Substitutions in a minibinder against a DUF177 domain-containing protein

The target is a DUF177 domain-containing protein from unclassified Caldisericota.

Target sequence: MQKLQRSLRVIVQIIQILKTEQYFLDEKIDKISLPDGVSLKDGIYLKAQITHGDNKEIIIKGNIKAVVNLQCAVCLDDFQEDYNVDFEETYLPEGSVEFSLDNEERSTKELDIFFYKNNQINTKEISRDILLANISPYPTCTKCMEST

Starting binder sequence: NSYSEQKKMLKIYYEKFLPKLKEKGDYKLYNLLEYEYERAKKDSWYITQLKKVLRKVIKKLFKNQ

Backbone model:
Amino acid sequence: MQKLQRSLRVIVQIIQILKTEQYFLDEKIDKISLPDGVSLKDGIYLKAQITHGDNKEIIIKGNIKAVVNLQCAVCLDDFQEDYNVDFEETYLPEGSVEFSLDNEERSTKELDIFFYKNNQINTKEISRDILLANISPYPTCTKCMEST
Amino acid sequence: NSYSEQKKMLKIYYEKFLPKLKEKGDYKLYNLLEYEYERAKKDSWYITQLKKVLRKVIKKLFKNQ
């Protein structure tokens, strides 16, 4: 009997990724928790290709698009910004990496590693992560940026 | 969420590097790392800033080897 997928379509089982050469995502994500003062005009539009490497490594390469409602940290006016972010992220199984801390290059590279657990990837959380990493926590509208 | 998995790794880095900064007497970078780590624990928005600080810490700790 096949294992039932979760009711949320945003969860991708690692086993499904490992069974194919490429796994494609084309999703609109609209039920997402965002920090105060941050909202979406519409959803986050995710297009991605998931491949696998050696030793259960998962490589996710894609693009997100969103229009974000923000409040200027300087003048407090509401404003909108368009985000169009290309990304590539590598995920390893939780607990699969021993952090050596033995040289600068390796320690720096280890900072860019992400982890998955429970044999799954959550595309909603990945999209949220990428979007928020590109939004300043102190957003400033064009008018205020030009006058400083 | 994906930031919660990332926070686990960042905790390992924080716990290993913070004492090393104290040993070297770099209290300015020690205080900055502690500040940014506590912010990132509370709000995933600050994870990027914490990573920037950790890159500075890595450079400092390996500079005199």

All structures described here, and every gain, loss or lack of change in binding, are computed rather than measured.

1. The first substitution is Y46E, in helix 3 of the binder. The starting design, which serves as the reference, cannot be placed reliably on the target, so its contacts are unknown. Predicted binding is reduced, and the placement remains uncertain.

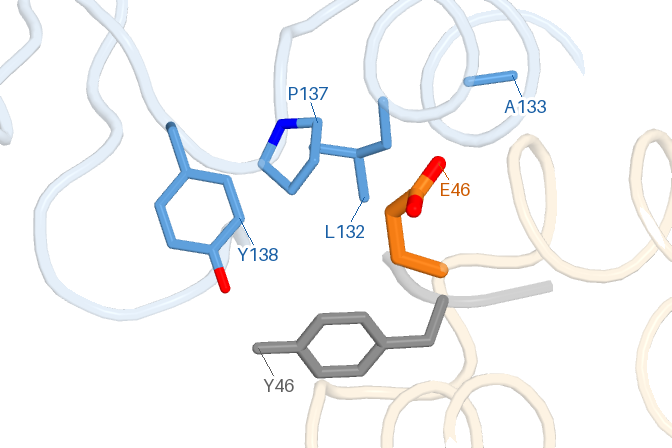
Y46E is shown with the old side chain in gray, the new one in orange, and target L132, A133, P137 and Y138 in blue. Throughout, dashed lines are the polar contacts of just the one model drawn; the text follows the consensus of the predictions, so the two can differ.

2. S2H/M9L/K51L alters the binder's N-terminal loop, helix 1 and helix 3. The variant comes out behind in the prediction, with no dependable interface to explain why.

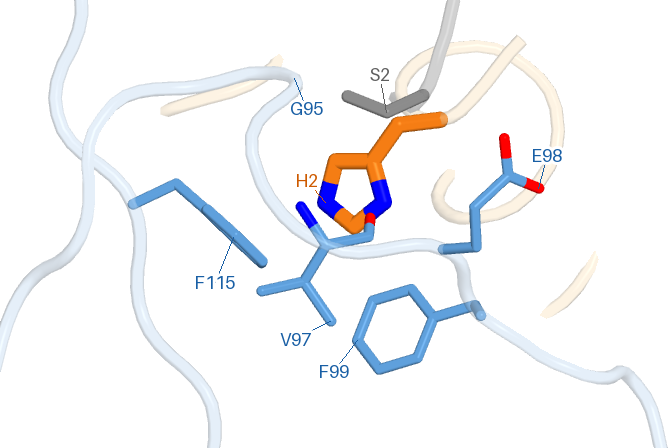
S2H is overlaid near target G95, V97, F99 and F115.

3. Q6Y/W45L/K51I puts an aromatic ring in helix 1 and two aliphatic side chains in helix 3. The combination is expected to reduce affinity, and the binding mode stays unresolved.

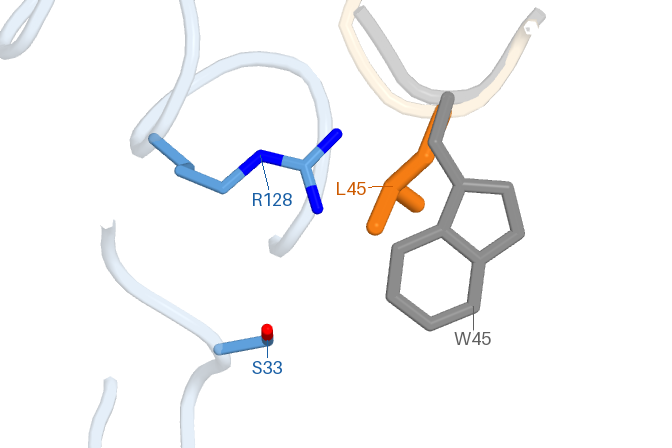
W45L is overlaid near target S33 and R128.

4. I12M/Y13R/F17V removes two aromatic rings from helix 1 and adds a positive charge. Predicted binding is essentially unchanged, no clear pose emerges, and the reference stays.

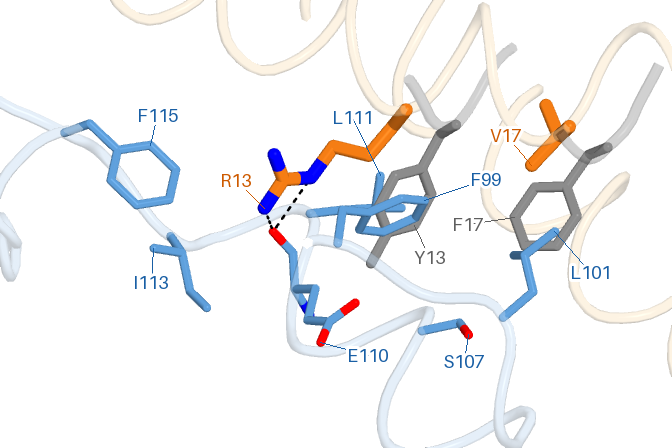
Y13R and F17V appear with target F99, L101, E110 and L111.

5. F17H/T48I/L54Y changes one position in helix 1 and two in helix 3. This variant is predicted to bind more weakly, again without interpretable contacts.

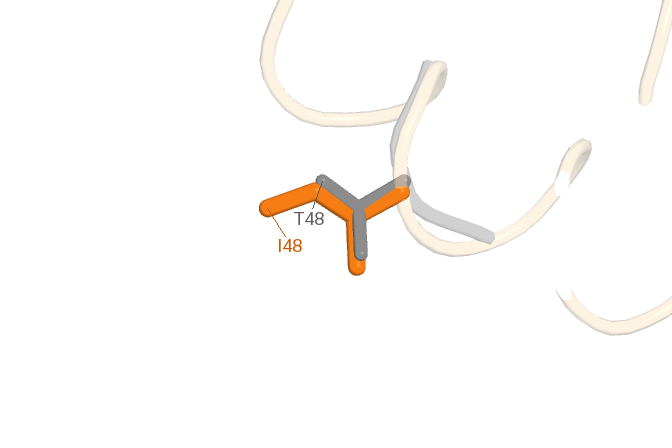
T48I is shown in overlay, with no target residue near enough to draw.

6. Q6F/M9V/K59H makes two changes in helix 1 and replaces a lysine late in helix 3. Predicted binding is reduced, for reasons the uncertain pose cannot reveal.

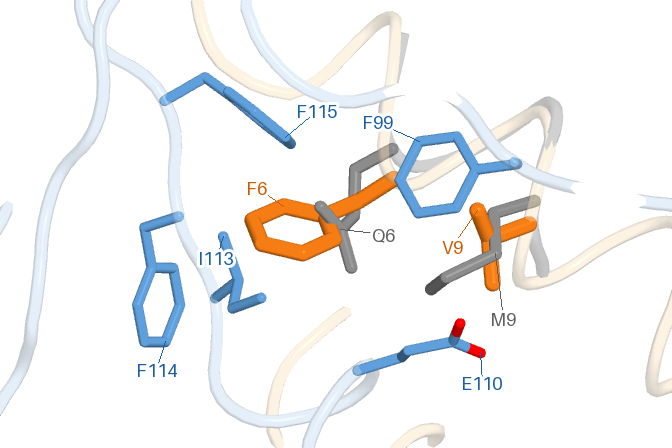
Q6F and M9V are overlaid near target F99, I113, F114 and F115.

7. M9I alone exchanges a flexible hydrophobic side chain in helix 1 for a branched one. It comes out about level in the prediction, still without a settled position, and is not kept.

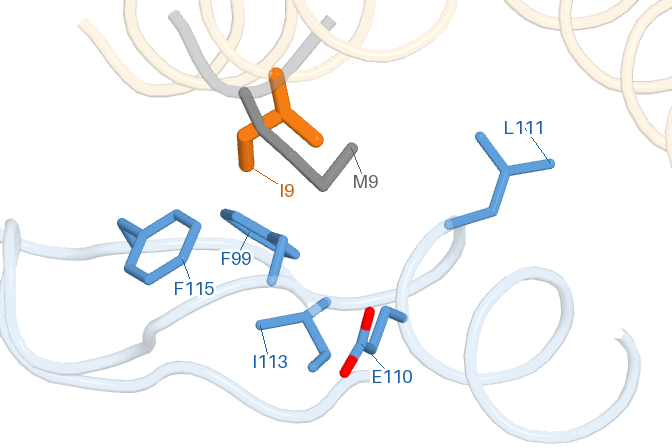
M9I appears with target F99, L111, I113 and F115.

8. R55K replaces a guanidinium group in helix 3 with a smaller amine of the same charge. Predicted binding is greatly improved, and the variant becomes the reference. The pose is now well defined: binder K55 lies against target T108 and L111 and forms a salt bridge with D112. Since the charge is conserved, lysine's slimmer shape probably suits this target helix better.

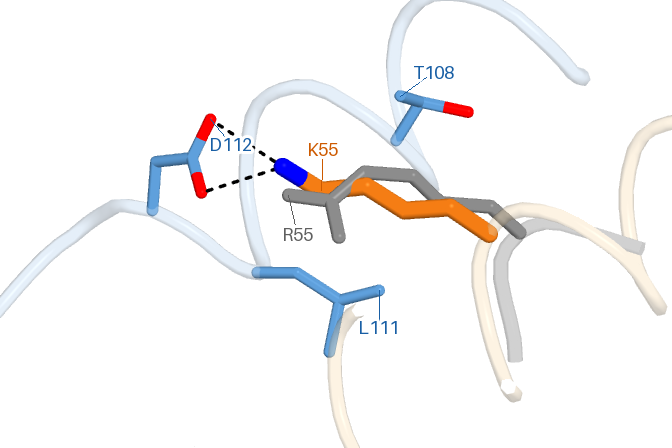
R55K is shown beside target T108, L111 and D112.

9. N1H/Y3L/Y13M is made with K55 in place. In the binder's loop, N1 grazes target K117 and E125, and Y3 hydrogen-bonds to target D129. In helix 1, Y13 rests on target F99, L101, S107 and L111 and bonds to the S107 backbone. The variant is predicted to bind far more weakly. Its pose becomes uncertain, plausibly because leucine and methionine cannot replace the tyrosine hydrogen bonds, although no substitution is isolated.

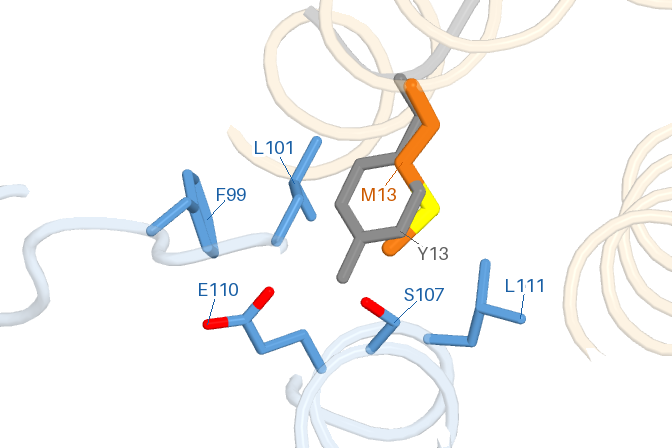
Y13M appears among target F99, L101, S107 and L111.

10. S2M lengthens a loop residue that only brushes target F115. Predicted binding is about the same, and the reference stands. The methionine reaches target Y91, E125 and I126, but this extra packing apparently adds little.

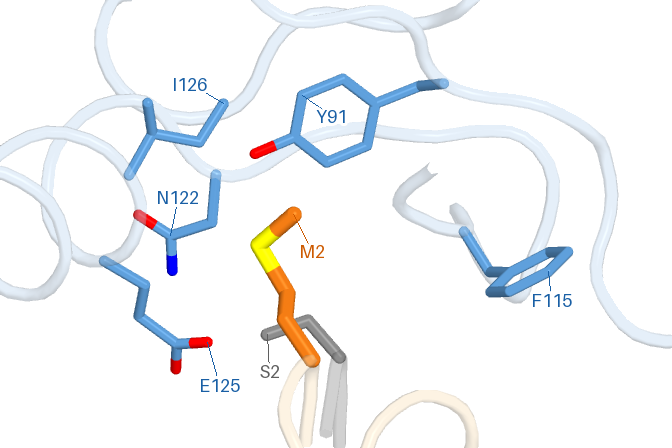
S2M is shown with target Y91, F115, E125 and I126.

11. E5Y replaces a helix 1 glutamate that sits against target F115 and the similarly charged E94. The expected effect on affinity is neutral, and the substitution is not retained. The tyrosine contacts target F115, Y116 and K117 and bonds to the K117 backbone, while binder Q6 loses its hydrogen bond to the backbone of target I113. Gains and losses may cancel.

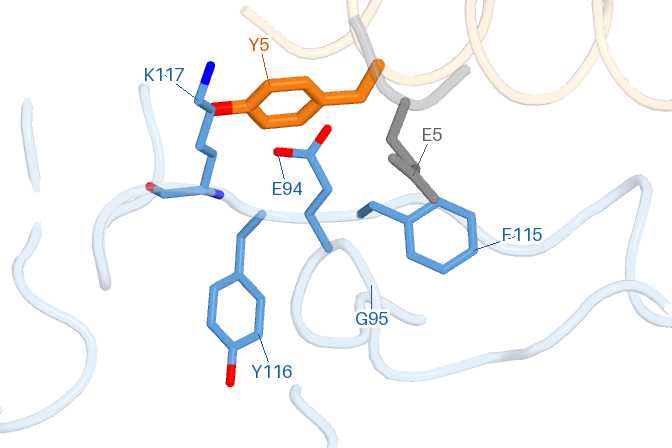
E5Y appears with target E94, F115, Y116 and K117.

12. S2N/K16R/I58V alters the loop serine near target F115, a helix 1 lysine on target L101, and a helix 3 isoleucine on target E104 and S107. It comes out behind in the prediction. Binder R16 and V58 keep the same partners and N2 makes only glancing contacts, so the interface offers no clear explanation.

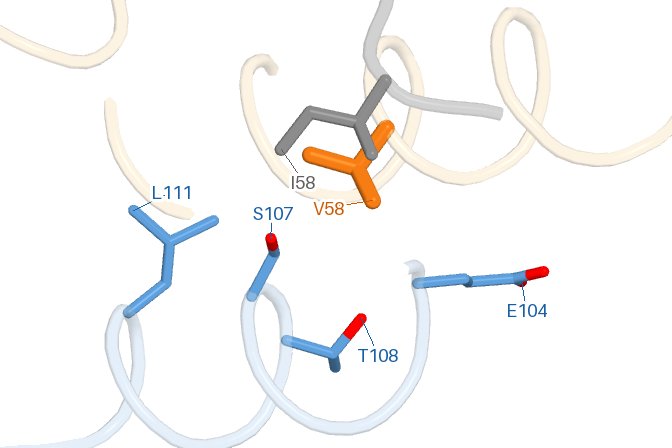
I58V is shown with target E104, S107, T108 and L111.

13. S4G removes a helix 1 side chain in marginal contact with target K117. Predicted binding is effectively unchanged, and serine is kept. Glycine has no persistent target partner, suggesting that this contact is dispensable.

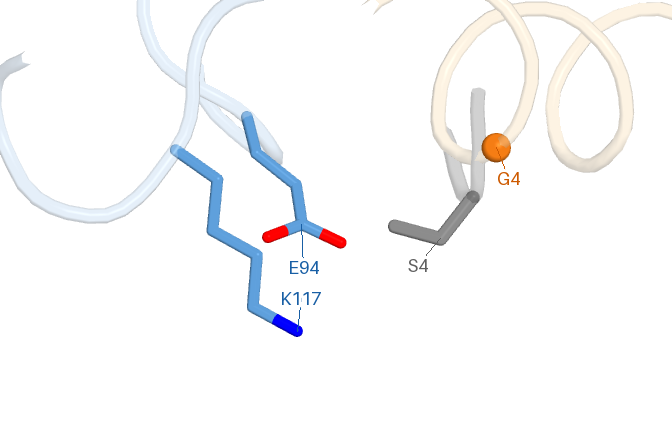
S4G appears near target E94 and K117.

14. Y3K/K55R/F62M replaces the loop tyrosine bonded to target D129, the lysine paired with target D112, and a helix 3 phenylalanine lying across target D102, N103 and E104. It is expected to reduce affinity sharply. No reliable pose remains, as with every earlier design carrying R55, though the loss of either ring may also contribute.

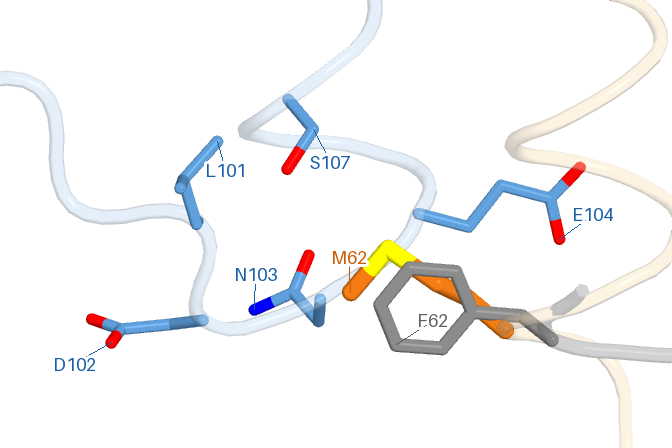
F62M is shown beside target D102, N103 and E104.

15. D43K reverses the charge of a residue in the loop before helix 3 that has no stable target contact. Predicted binding is greatly reduced, and the binder can no longer be placed with confidence. Direct contacts do not explain this, although repulsion from nearby target R128 is possible.

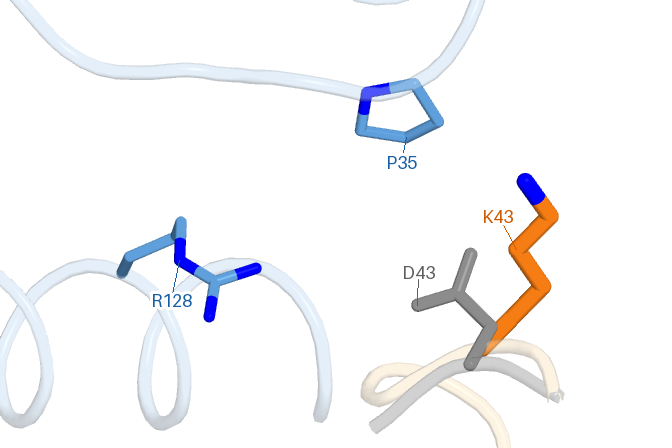
D43K appears with target P35 and R128.

16. Q6N shortens the helix 1 amide that hydrogen-bonds to the backbone of target I113. The variant is predicted to bind more weakly. Asparagine only skims target I113, F114 and F115, and binder Y46 leaves target P137. Because step 11 loses the same bond without a net penalty, reduced reach and packing may matter as well.

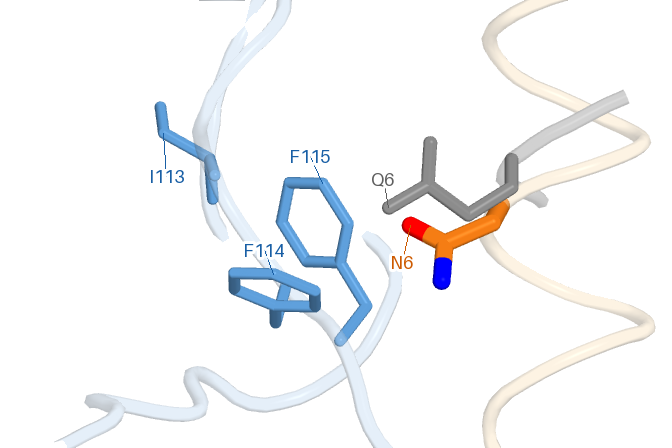
Q6N is shown beside target I113, F114 and F115.

17. R39E/Y46W/K59R changes a helix 2 arginine hydrogen-bonded to target Y138 and two helix 3 residues, Y46 against target P137 and K59 just reaching target E104. It comes out far behind in the prediction, with no trustworthy pose. The charge reversal or the bulkier ring could be responsible, but the effects cannot be separated.

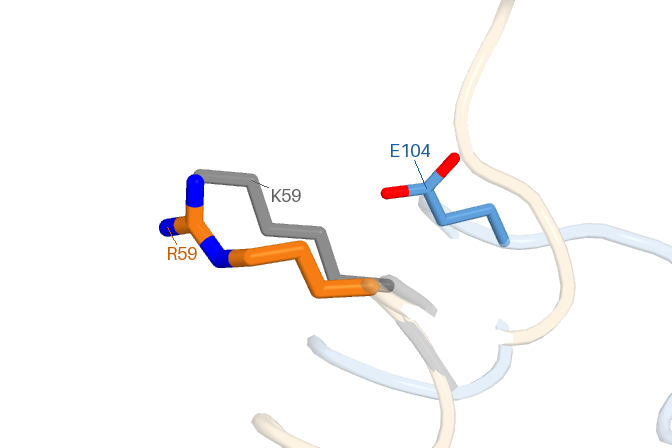
K59R is overlaid near target E104.

18. E5Y/T48Y/Q49I replaces the glutamate next to target E94 and F115, along with two helix 3 residues: T48 lightly touches target A133, and Q49 has no lasting partner. The variant is predicted to bind far more tightly and becomes the reference. Binder Y48 hydrogen-bonds to target E89 and nestles against F114, D129, I130 and A133. Binder Y5 covers target E94, G95, F99 and F115, whereas I49 merely grazes target A133. Elsewhere, binder Y3 and M9 gain contact with target E125 and F115, respectively, and binder K16 forms a salt bridge with target D102, while binder W45 leaves target P35, V38 and I135. Since E5Y alone is neutral, the gain probably requires the helix 3 changes, perhaps because Y48 fills a partly polar, partly hydrophobic site that threonine scarcely reaches. Its separate effect is untested.

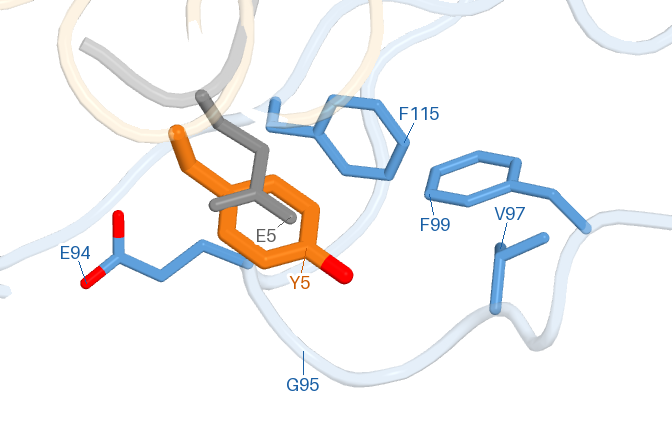
E5Y appears with target E94, G95, F99 and F115.

19. Y13K/K41L/K56V replaces the tyrosine on target F99, L101, S107 and L111, and two lysines in helices 2 and 3 without regular target contacts. Predicted binding is about unchanged, so the reference is retained. Binder K13 bonds to target S107 and the backbones of S100 and S107, pairs with E110 and touches L111. Binder Y5 gains a bond to the target V97 backbone, binder I12 meets target F99, and binder M9 trades target F115 for E110. The new polar contacts may compensate for the missing ring.

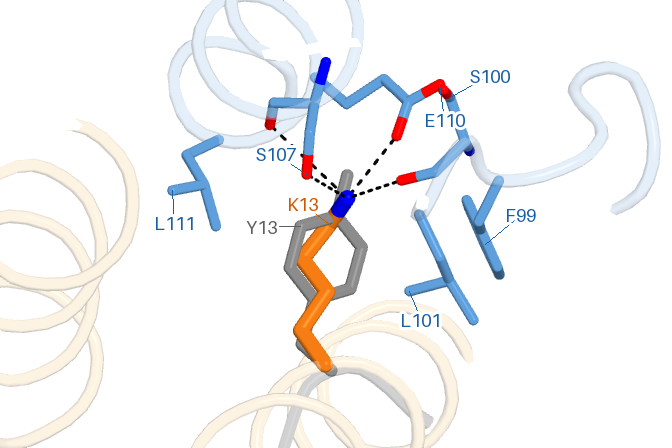
Y13K is shown among target S100, S107, E110 and L111.

The best design overall is that of step 18, which carries E5Y/T48Y/Q49I/R55K. It has a confidently modelled interface and is predicted to bind far more tightly than the starting design.

Final binder sequence: NSYSYQKKMLKIYYEKFLPKLKEKGDYKLYNLLEYEYERAKKDSWYIYILKKVLKKVIKKLFKNQ

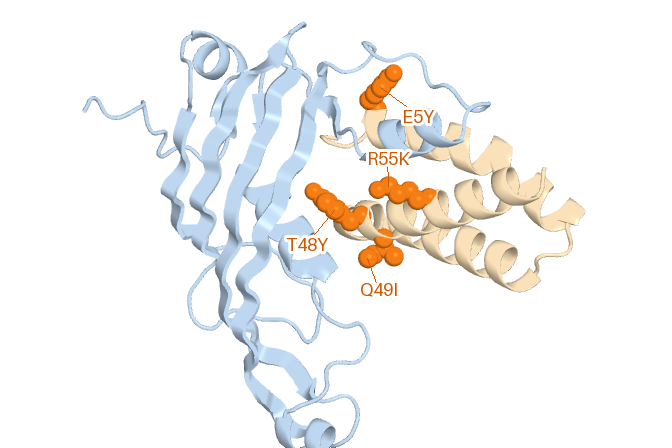
The final complex is shown with the target in pale blue, the binder in pale orange, and the substituted side chains as orange spheres.

Against this target, the predictions favor an interface carried by binder helices 1 and 3. The clearest preference is for lysine over arginine at position 55, facing target D112. They also favor Y5, Y48 and I49 as a set, with the tyrosine rings against target F99, F114 and F115. Binder M9, K51 and L54 surround target L111, while the hydrophobic W45, I58 and F62 extend the binder's contact surface, although their individual importance is not established.

Among the binder's polar contacts, the predictions favor glutamine's reach at position 6 and aspartate over lysine at 43, which pairs with target R128 in the final model. Position 13 appears to accept tyrosine or lysine, both of which can donate a hydrogen bond to the target S107 backbone. Positions 2 and 4 tolerate the single substitutions tried but gain nothing. The changes to avoid are K55R, D43K and Q6N and, less certainly because they occur only in combinations, replacing Y3, R39 or F62 or removing the hydrogen-bond donor at position 13.